Mutating a minibinder against sarcosine oxidase subunit gamma

The site on sarcosine oxidase subunit gamma from Rhodobacterales posed a mixed chemical problem. A short nonpolar stretch of leucine, valine and proline lay among arginines, aspartates and exposed backbone groups, so a binder had to cover greasy surface while accommodating the polar groups around it. All structures and outcomes here were computed, with each verdict set by a prediction model's score for the interface and none by an assay.

Target sequence: MVRLLEASPAQGLGLPLSVGGATLSEVVLGPVWSIAPFAGRAGALAEKLGVALPAPDRVVSADDVRLLWAGPGRALLVGGVPPDLSGLAAVVEQGDGIVAVALEGLAARDVLARLVPLDLRDVAFPEGATARTLLNHMSATLLRTGPQAYEVLGMRSMAGTLVREIGEAMRHVAGREEL

Starting binder, 72 residues: SKKEFVKKVKKLLDEEEELFFKKMKEKLKELGYEKVDMDNPEVYEFMYEQWRRLRYFRDKVEEFVYENIVKN

Predicted complex (target, then binder):
Amino acid sequence: MVRLLEASPAQGLGLPLSVGGATLSEVVLGPVWSIAPFAGRAGALAEKLGVALPAPDRVVSADDVRLLWAGPGRALLVGGVPPDLSGLAAVVEQGDGIVAVALEGLAARDVLARLVPLDLRDVAFPEGATARTLLNHMSATLLRTGPQAYEVLGMRSMAGTLVREIGEAMRHVAGREEL
Amino acid sequence: SKKEFVKKVKKLLDEEEELFFKKMKEKLKELGYEKVDMDNPEVYEFMYEQWRRLRYFRDKVEEFVYENIVKN
């Protein structure tokens, strides 16, 4: 019998990392499930879940779980296990395939502005917003969790590259703090 | 003053980025999308390449200002 070590997706990558006005740390998400309602079943799905599905680009939080809008007809349930959704939605466990990091601080938006092709102004990306995007060349999901706080979700297989790219951007921003 | 000059340059750069995203939103609507569609290579390739050019330009302007105005 071979036992796999339980390690977080970003273990050993030097987190938390603080540089200048930003701190990067690993986020433990708990369970993550992809949910896609079948045609015509979104209303029934919302009733079964007990919470409305997120509007485009939004996160809905309830108790200790979050529903992230993840494109047309799809949401990610984070922090909990879905109930039986047979007949209502396609449901796929994401397992340990996701790495998550939090980027926080006065410089957090400036750091992300170097990495993602998104309009990060407050009017375009307010608290509770989410977007599927590229972080340099890596697929990522970006969440804004507070005025100076963001989370980035990426593929676990890319965790090392993700942390390195954000760290490099943090050093660039810190080196030019007066701009 | 140097601080006023840097602030004006940053404002112009911010305005250019705002215009970029406005034009990008308009172009995506012409293609039938309200936003970047990560599942469509044509859409994300177009968005990413245009954004990289804008980012490169901004970085070079900021480098020039830092090295010649702020640092000195």

The binder met the target with two helices and the loop between them. Each design was made from the template, meaning the best design up to that point, and compared with it. Mutated positions always belong to the binder, and the residues they touched belong to the target.

Design 1. The mutations were M to Q at position 38, in the loop, and V to I at position 65, in helix 2. M38 had rested on target R132, T133 and L134, and V65 on L179. The design ranked worse. Q38 kept R132 and hydrogen-bonded to S139 but left T133 and L134, while I65 only grazed L179. Binder Y48 and W51 also lost hydrogen bonds. An amide was probably a poor substitute for nonpolar packing, although the two mutations were not separated.

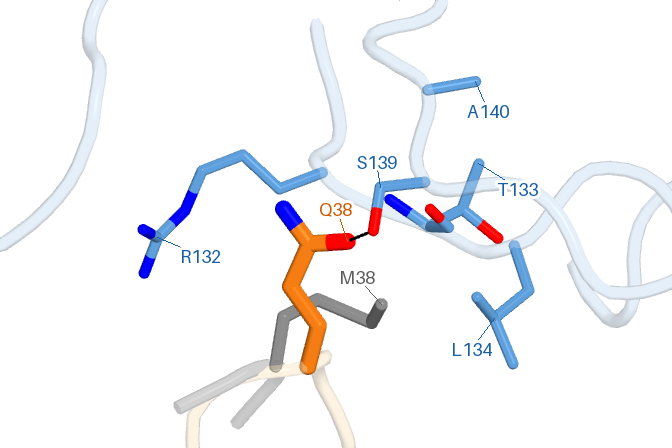
M to Q at position 38 near target R132, T133, L134 and S139, with the old side chain gray, the new one orange and target residues blue. Only one of the repeated predictions is pictured each time, with dashes for its possible hydrogen bonds; only those that persist from model to model count as bonds in the text.

Design 2. D to P at position 39 replaced a loop residue that formed a salt bridge with target R132, and E to K at position 62 changed a helix 2 residue lying against L179. This came out far behind in the prediction, and the binder could not be placed reliably. Removing two acids and adding a base plausibly suited the arginine-rich surface badly.

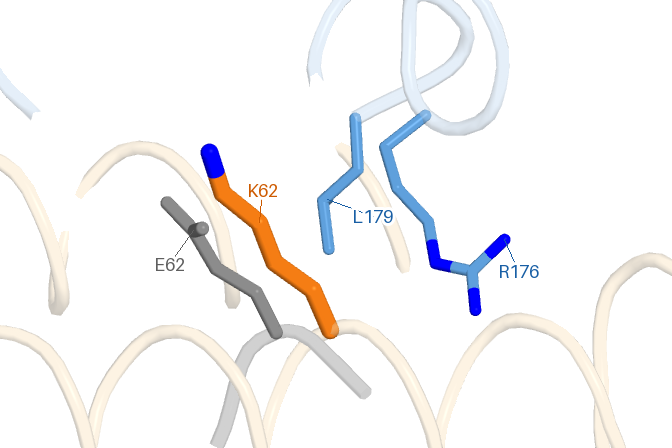
E to K at position 62, beside target R176 and L179.

Design 3. Helix 1 received E to Y at position 18 and F to N at position 21. E18 had paired with target R121, and F21 had covered P117, L118 and D119. By the score the result was far inferior, with no dependable binding geometry. Loss of the ring over the nonpolar stretch was a likely cause.

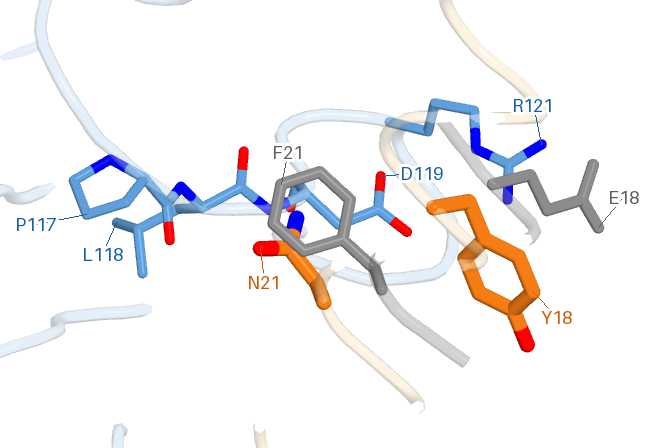
F to N at position 21 and E to Y at position 18, with target P117, L118, D119 and R121.

Design 4. In helix 2, M to R at position 47 came with E to D at position 62. The old residues had touched target P117 and L179, respectively. The design ranked far worse, and its placement was uncertain. A charge against the proline ring may have been costly, though the shorter acid could also have contributed.

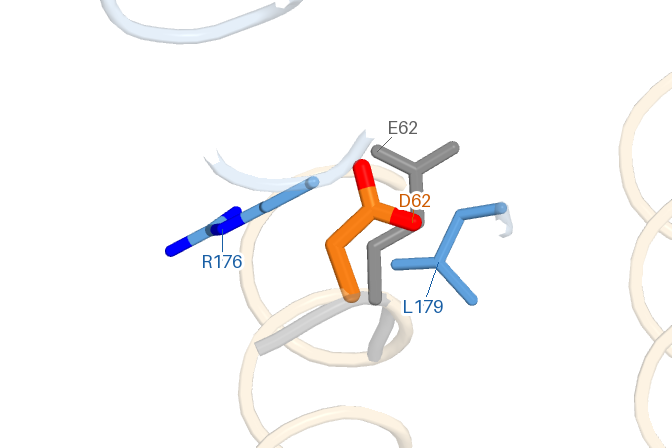
E to D at position 62, laid onto the template's pose, near target R176 and L179.

Design 5. This combined M to S at position 38, D to S at position 39 and R to M at position 55. The loop pair had engaged the target strand from R132 to L134, while R55, in helix 2, had leaned on the like-charged R114. It fell far behind, leaving no trustworthy contacts to read. The serines presumably gave up packing and charge pairing, outweighing any relief from repulsion.

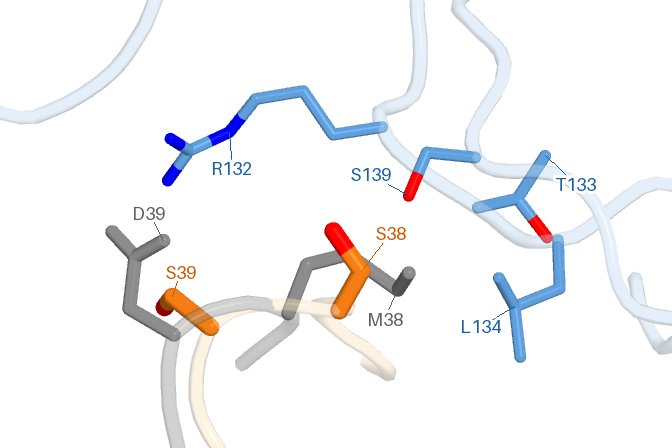
M to S at position 38 and D to S at position 39, by target R132, T133, L134 and S139.

Design 6. The mutations were F to I at position 21, Y to W at position 48 and R to E at position 55. F21 had covered target P117 to D119, and R55 had touched R114. Y48, in helix 2, had lain on L134 and hydrogen-bonded to H137 and the N136 backbone. The ranking was far worse, and the model found no convincing arrangement. An acid near R114 looked complementary, but any benefit may have been swamped by the other changes.

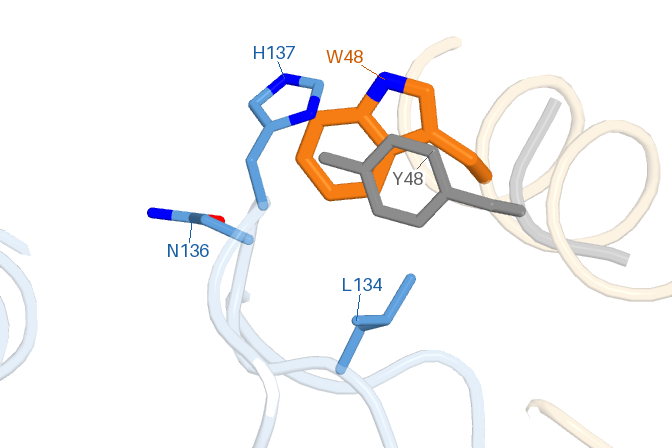
Y to W at position 48, with target L134, N136 and H137.

Design 7. E to Q at position 18 and F to R at position 21 altered the residues facing target R121 and P117 to D119. W to L at position 51 replaced a helix 2 ring that spanned R114 to P117 and hydrogen-bonded to the V116 backbone. The design proved far inferior by the score. Q18 touched R121 without a salt bridge, R21 hydrogen-bonded to the backbone from V116 to L118, and L51 reached only L115 and V116. The new hydrogen bonds apparently could not replace broad aromatic cover.

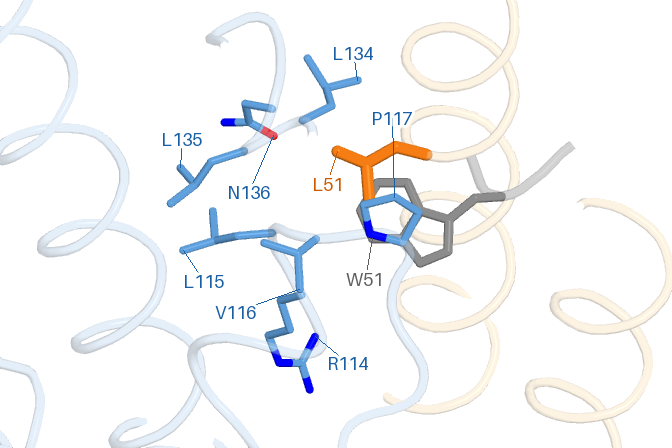
W to L at position 51, against target R114, L115, V116 and P117.

Design 8. F to W at position 21, Y to E at position 48 and R to F at position 55 changed the residues over target P117 to D119, around H137 and beside R114, respectively. The design ranked about level with the template, which was retained. W21 lay on L118, D119 and R121, E48 kept only a hydrogen bond to H137, and F55 rested on R114. Binder E18 lost its salt bridge to R121, while binder D59 gained one to R176. Gains and losses may have cancelled, and neither Y48 nor R55 seemed indispensable.

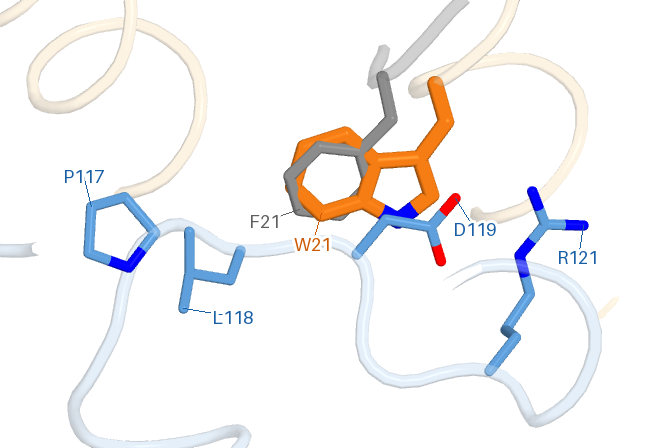
F to W at position 21, with target P117, L118, D119 and R121.

Design 9. Three charges were removed by K to T at position 10, K to Q at position 35 and E to Q at position 62. K10, in helix 1, and E62 had both touched target L179, while K35, in the loop, had paired with D57 and rested on W69. The prediction put this far behind. T10 had no lasting contact, Q35 met D57 without a salt bridge, and Q62 hydrogen-bonded to R176. Lost charge pairing may have mattered, as may the departure of binder M47 from P117.

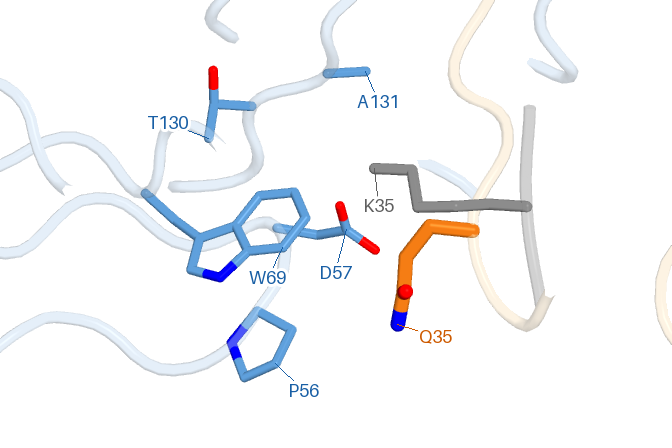
K to Q at position 35, near target D57 and W69.

Design 10. F to L at position 21 and R to A at position 55 shrank the side chains on target P117 to D119 and on R114. The design ranked far worse and had no reliable docking position. Since design 8 had tolerated losing R55, suspicion fell on leucine as a replacement for the ring, although position 55 might also have needed bulk.

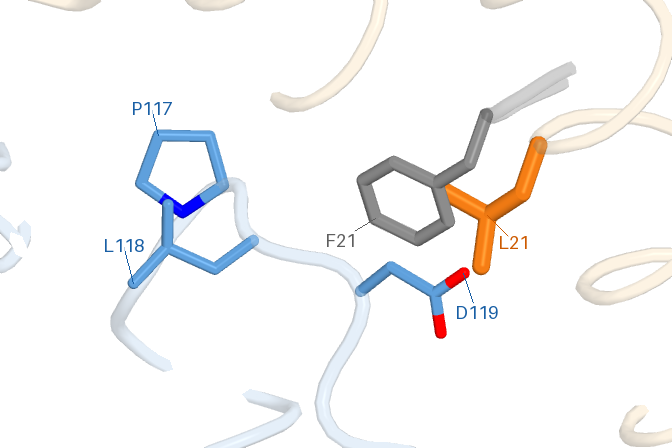
F to L at position 21, over target P117, L118 and D119.

Design 11. M to V at position 38 was paired with W to Y at position 51. The old residues had covered target R132 to L134 and R114 to P117. The score judged this inferior. V38 fell short of L134, and Y51 hydrogen-bonded to the A113 backbone but covered only V116 and P117. Both replacements were smaller, and the reduced coverage was a plausible reason.

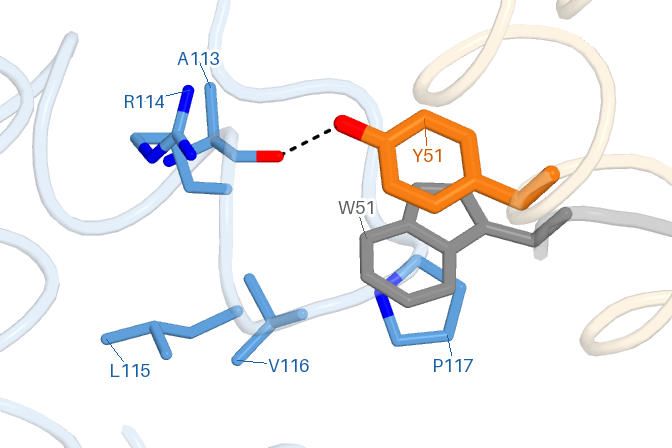
W to Y at position 51, alongside target A113 to P117.

Design 12. The mutations were E to A at position 18, F to W at position 21 and M to I at position 38. The old side chains had paired with target R121, covered P117 to D119 and rested on R132 to L134, respectively. This design came out ahead and became the template. A18 still touched R121, and W21 and I38 kept their predecessors' partners. Binder Y44 and Y48 both reached P117, with Y44 gaining a hydrogen bond to the L134 backbone and Y48 losing its bond to N136. The larger ring and branched nonpolar residue perhaps seated the binder better, but W21 had brought no net gain among the mutations of design 8.

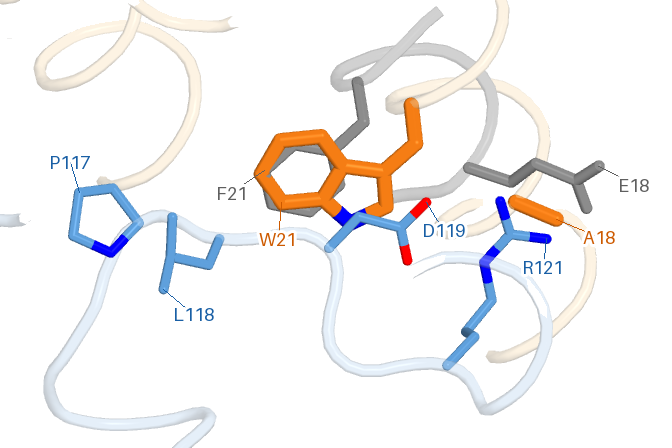
F to W at position 21 and E to A at position 18, with target P117, L118, D119 and R121.

Design 13. Helix 2 received Y to V at position 48 and D to E at position 59. Y48 had touched target P117 and hydrogen-bonded to H137, while D59 had paired with R114 and made a backbone hydrogen bond to R176. The design ranked better, so both mutations were carried forward. V48 stayed on P117, and E59 added packing against R114 to the salt bridge. Binder R52 now hydrogen-bonded to H137 and the N136 backbone, suggesting that the smaller valine had made room for it to take over the tyrosine's polar role.

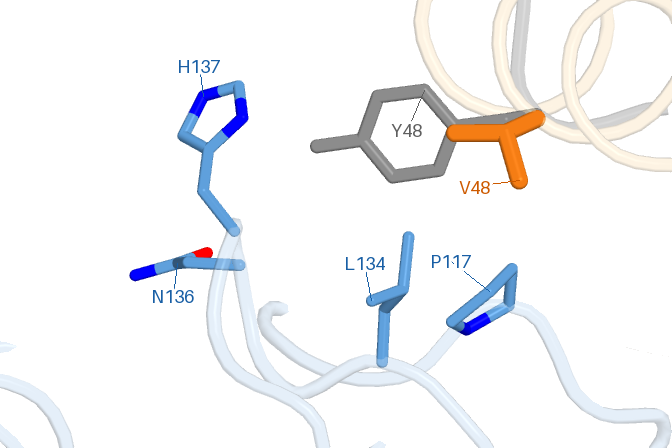
Y to V at position 48, among target P117, L134, N136 and H137.

Design 14. V to A at position 36 changed a loop residue with no persistent target contact, and E to D at position 63 shortened a helix 2 acid that only brushed target R176. Superior by the score, this became the template. D63 formed a salt bridge with R176, A36 remained out of contact, and binder I38 slipped off L134. The shorter acid probably placed its charge better, although an effect of A36 on the loop could not be excluded.

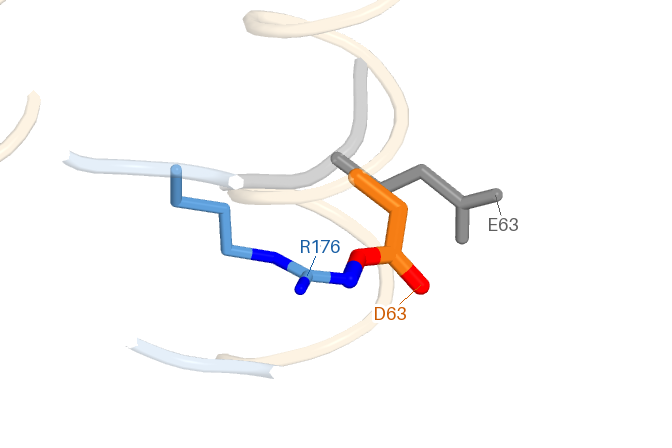
E to D at position 63, beside target R176.

Design 15. This combined K to N at position 35, I to T at position 38 and R to S at position 52. K35 had paired with target D57, I38 had lain on R132 and T133, and R52 had hydrogen-bonded to N136 and H137. It came out behind. N35 and T38 scarcely reached those partners, and S52 made no stable contact. The replacements seemed too short or, at position 38, too polar.

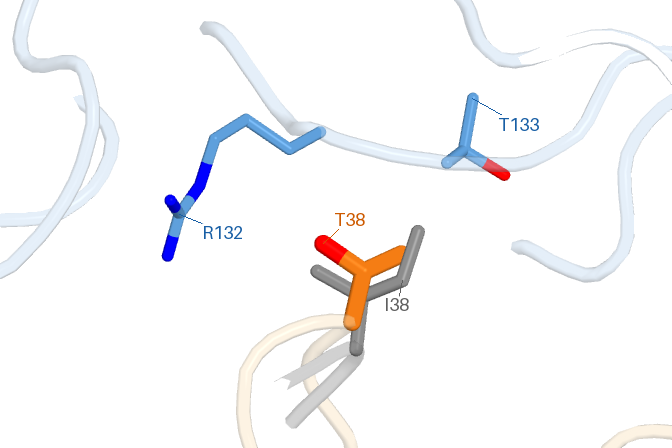
I to T at position 38, next to target R132 and T133.

Design 16. W to N at position 21 and Y to Q at position 66 exchanged rings for amides. W21 had covered target P117 to D119, and Y66, late in helix 2, had rested on R176 and hydrogen-bonded to the G175 backbone. The design ranked far worse, with no credible placement. The echo of design 3 pointed toward position 21, without clearing position 66.

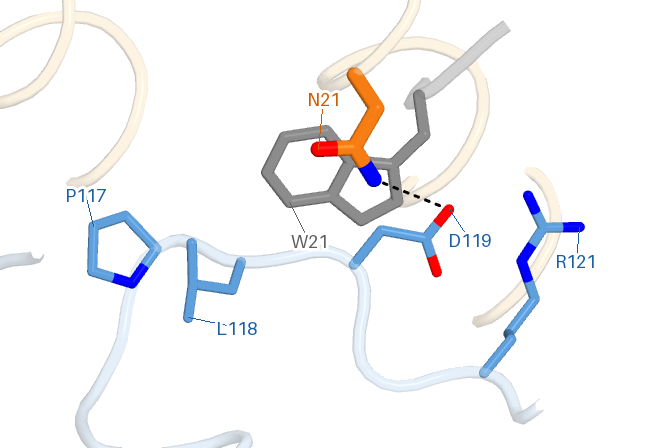
W to N at position 21, with target P117, L118, D119 and R121.

Design 17. The mutations were D to W at position 37, D to Q at position 39 and R to T at position 52. In the template both loop aspartates had paired with target R132, and R52 had bonded to N136 and H137. The outcome was far inferior by the score. W37 merely skimmed P117 and L118, while Q39 and T52 found no regular partner. Stripping the acids from R132 and losing the arginine's hydrogen bonds probably both contributed.

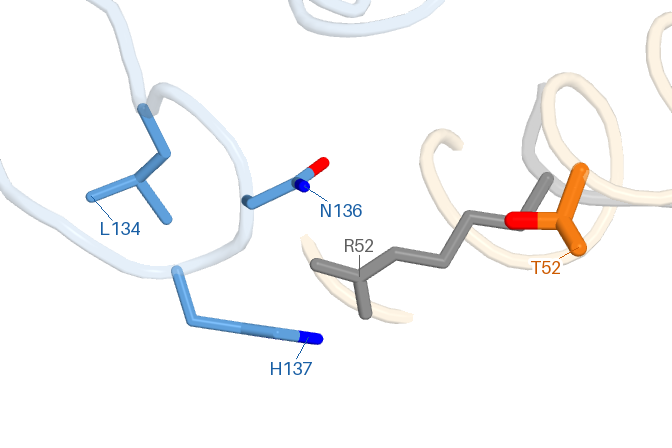
R to T at position 52, near target L134, N136 and H137.

Design 18. W to M at position 51 and Y to L at position 66 replaced the rings on target R114 to P117 and on R176. The design landed far behind in the prediction. M51 held only P117, L66 hardly reached E178, and binder D37 and R52 lost their polar contacts. Nonpolar character alone apparently could not stand in for the size and shape of the rings.

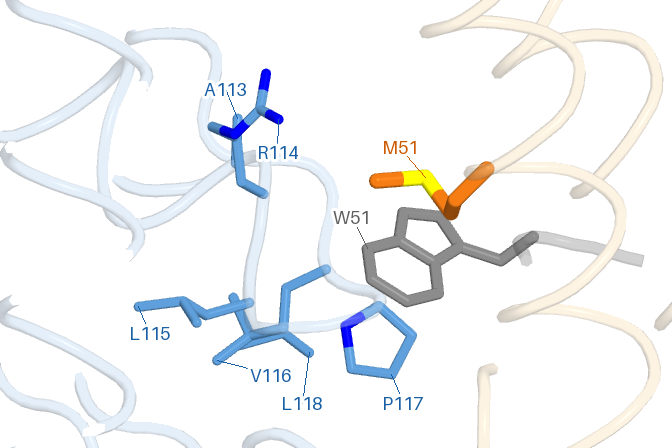
W to M at position 51, alongside target A113 to L118.

The best design overall was design 14, which ranked far better than the start and had a confidently predicted interface. It carried A18, W21 and I38 from design 12, V48 and E59 from design 13, and its own A36 and D63.

Final sequence: SKKEFVKKVKKLLDEEEALFWKKMKEKLKELGYEKADIDNPEVYEFMVEQWRRLRYFREKVEDFVYENIVKN

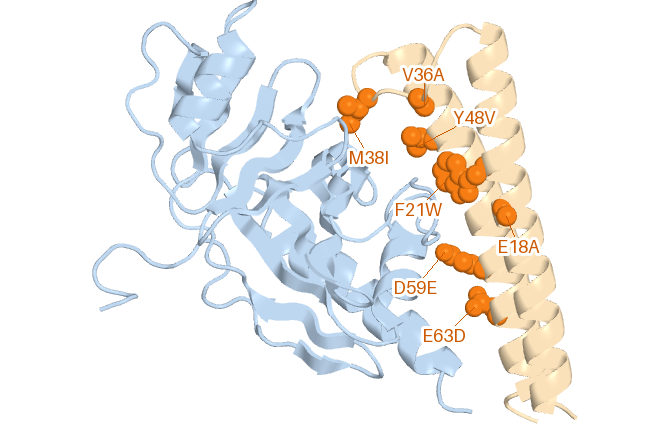
The whole final complex, with the target pale blue, the binder pale orange and side chains that differ from the start as orange spheres.

Because every design changed several residues, the preferences at single positions remained inferences. At the centre, the predictions favored large aromatic side chains over the target stretch from R114 to D119: tryptophan at binder position 51, and tryptophan or phenylalanine at 21. Nonpolar M47 and V48 completed the cover of target P117. Along the neighbouring target strand, they favored isoleucine or methionine at binder position 38, with Y44 on target L134.

Around that centre, the predictions favored matched charges and hydrogen bonds of suitable reach. Binder D37 and D39 faced target R132, E59 faced R114, D63 and the ring of Y66 met R176, K35 paired with D57, and R52 reached N136 and H137. Not every charge needed matching, since the best design gave up the salt bridge to target R121 and kept binder R55 beside R114. The changes to avoid, by these predictions, were nonaromatic residues at 21, 51 or 66, small or polar residues at 38, a charge at 47, shorter neutral residues at 35 or 52, and loss of the loop acids. Every design that replaced binder E62 also ranked far worse, which its sparse contacts did not explain.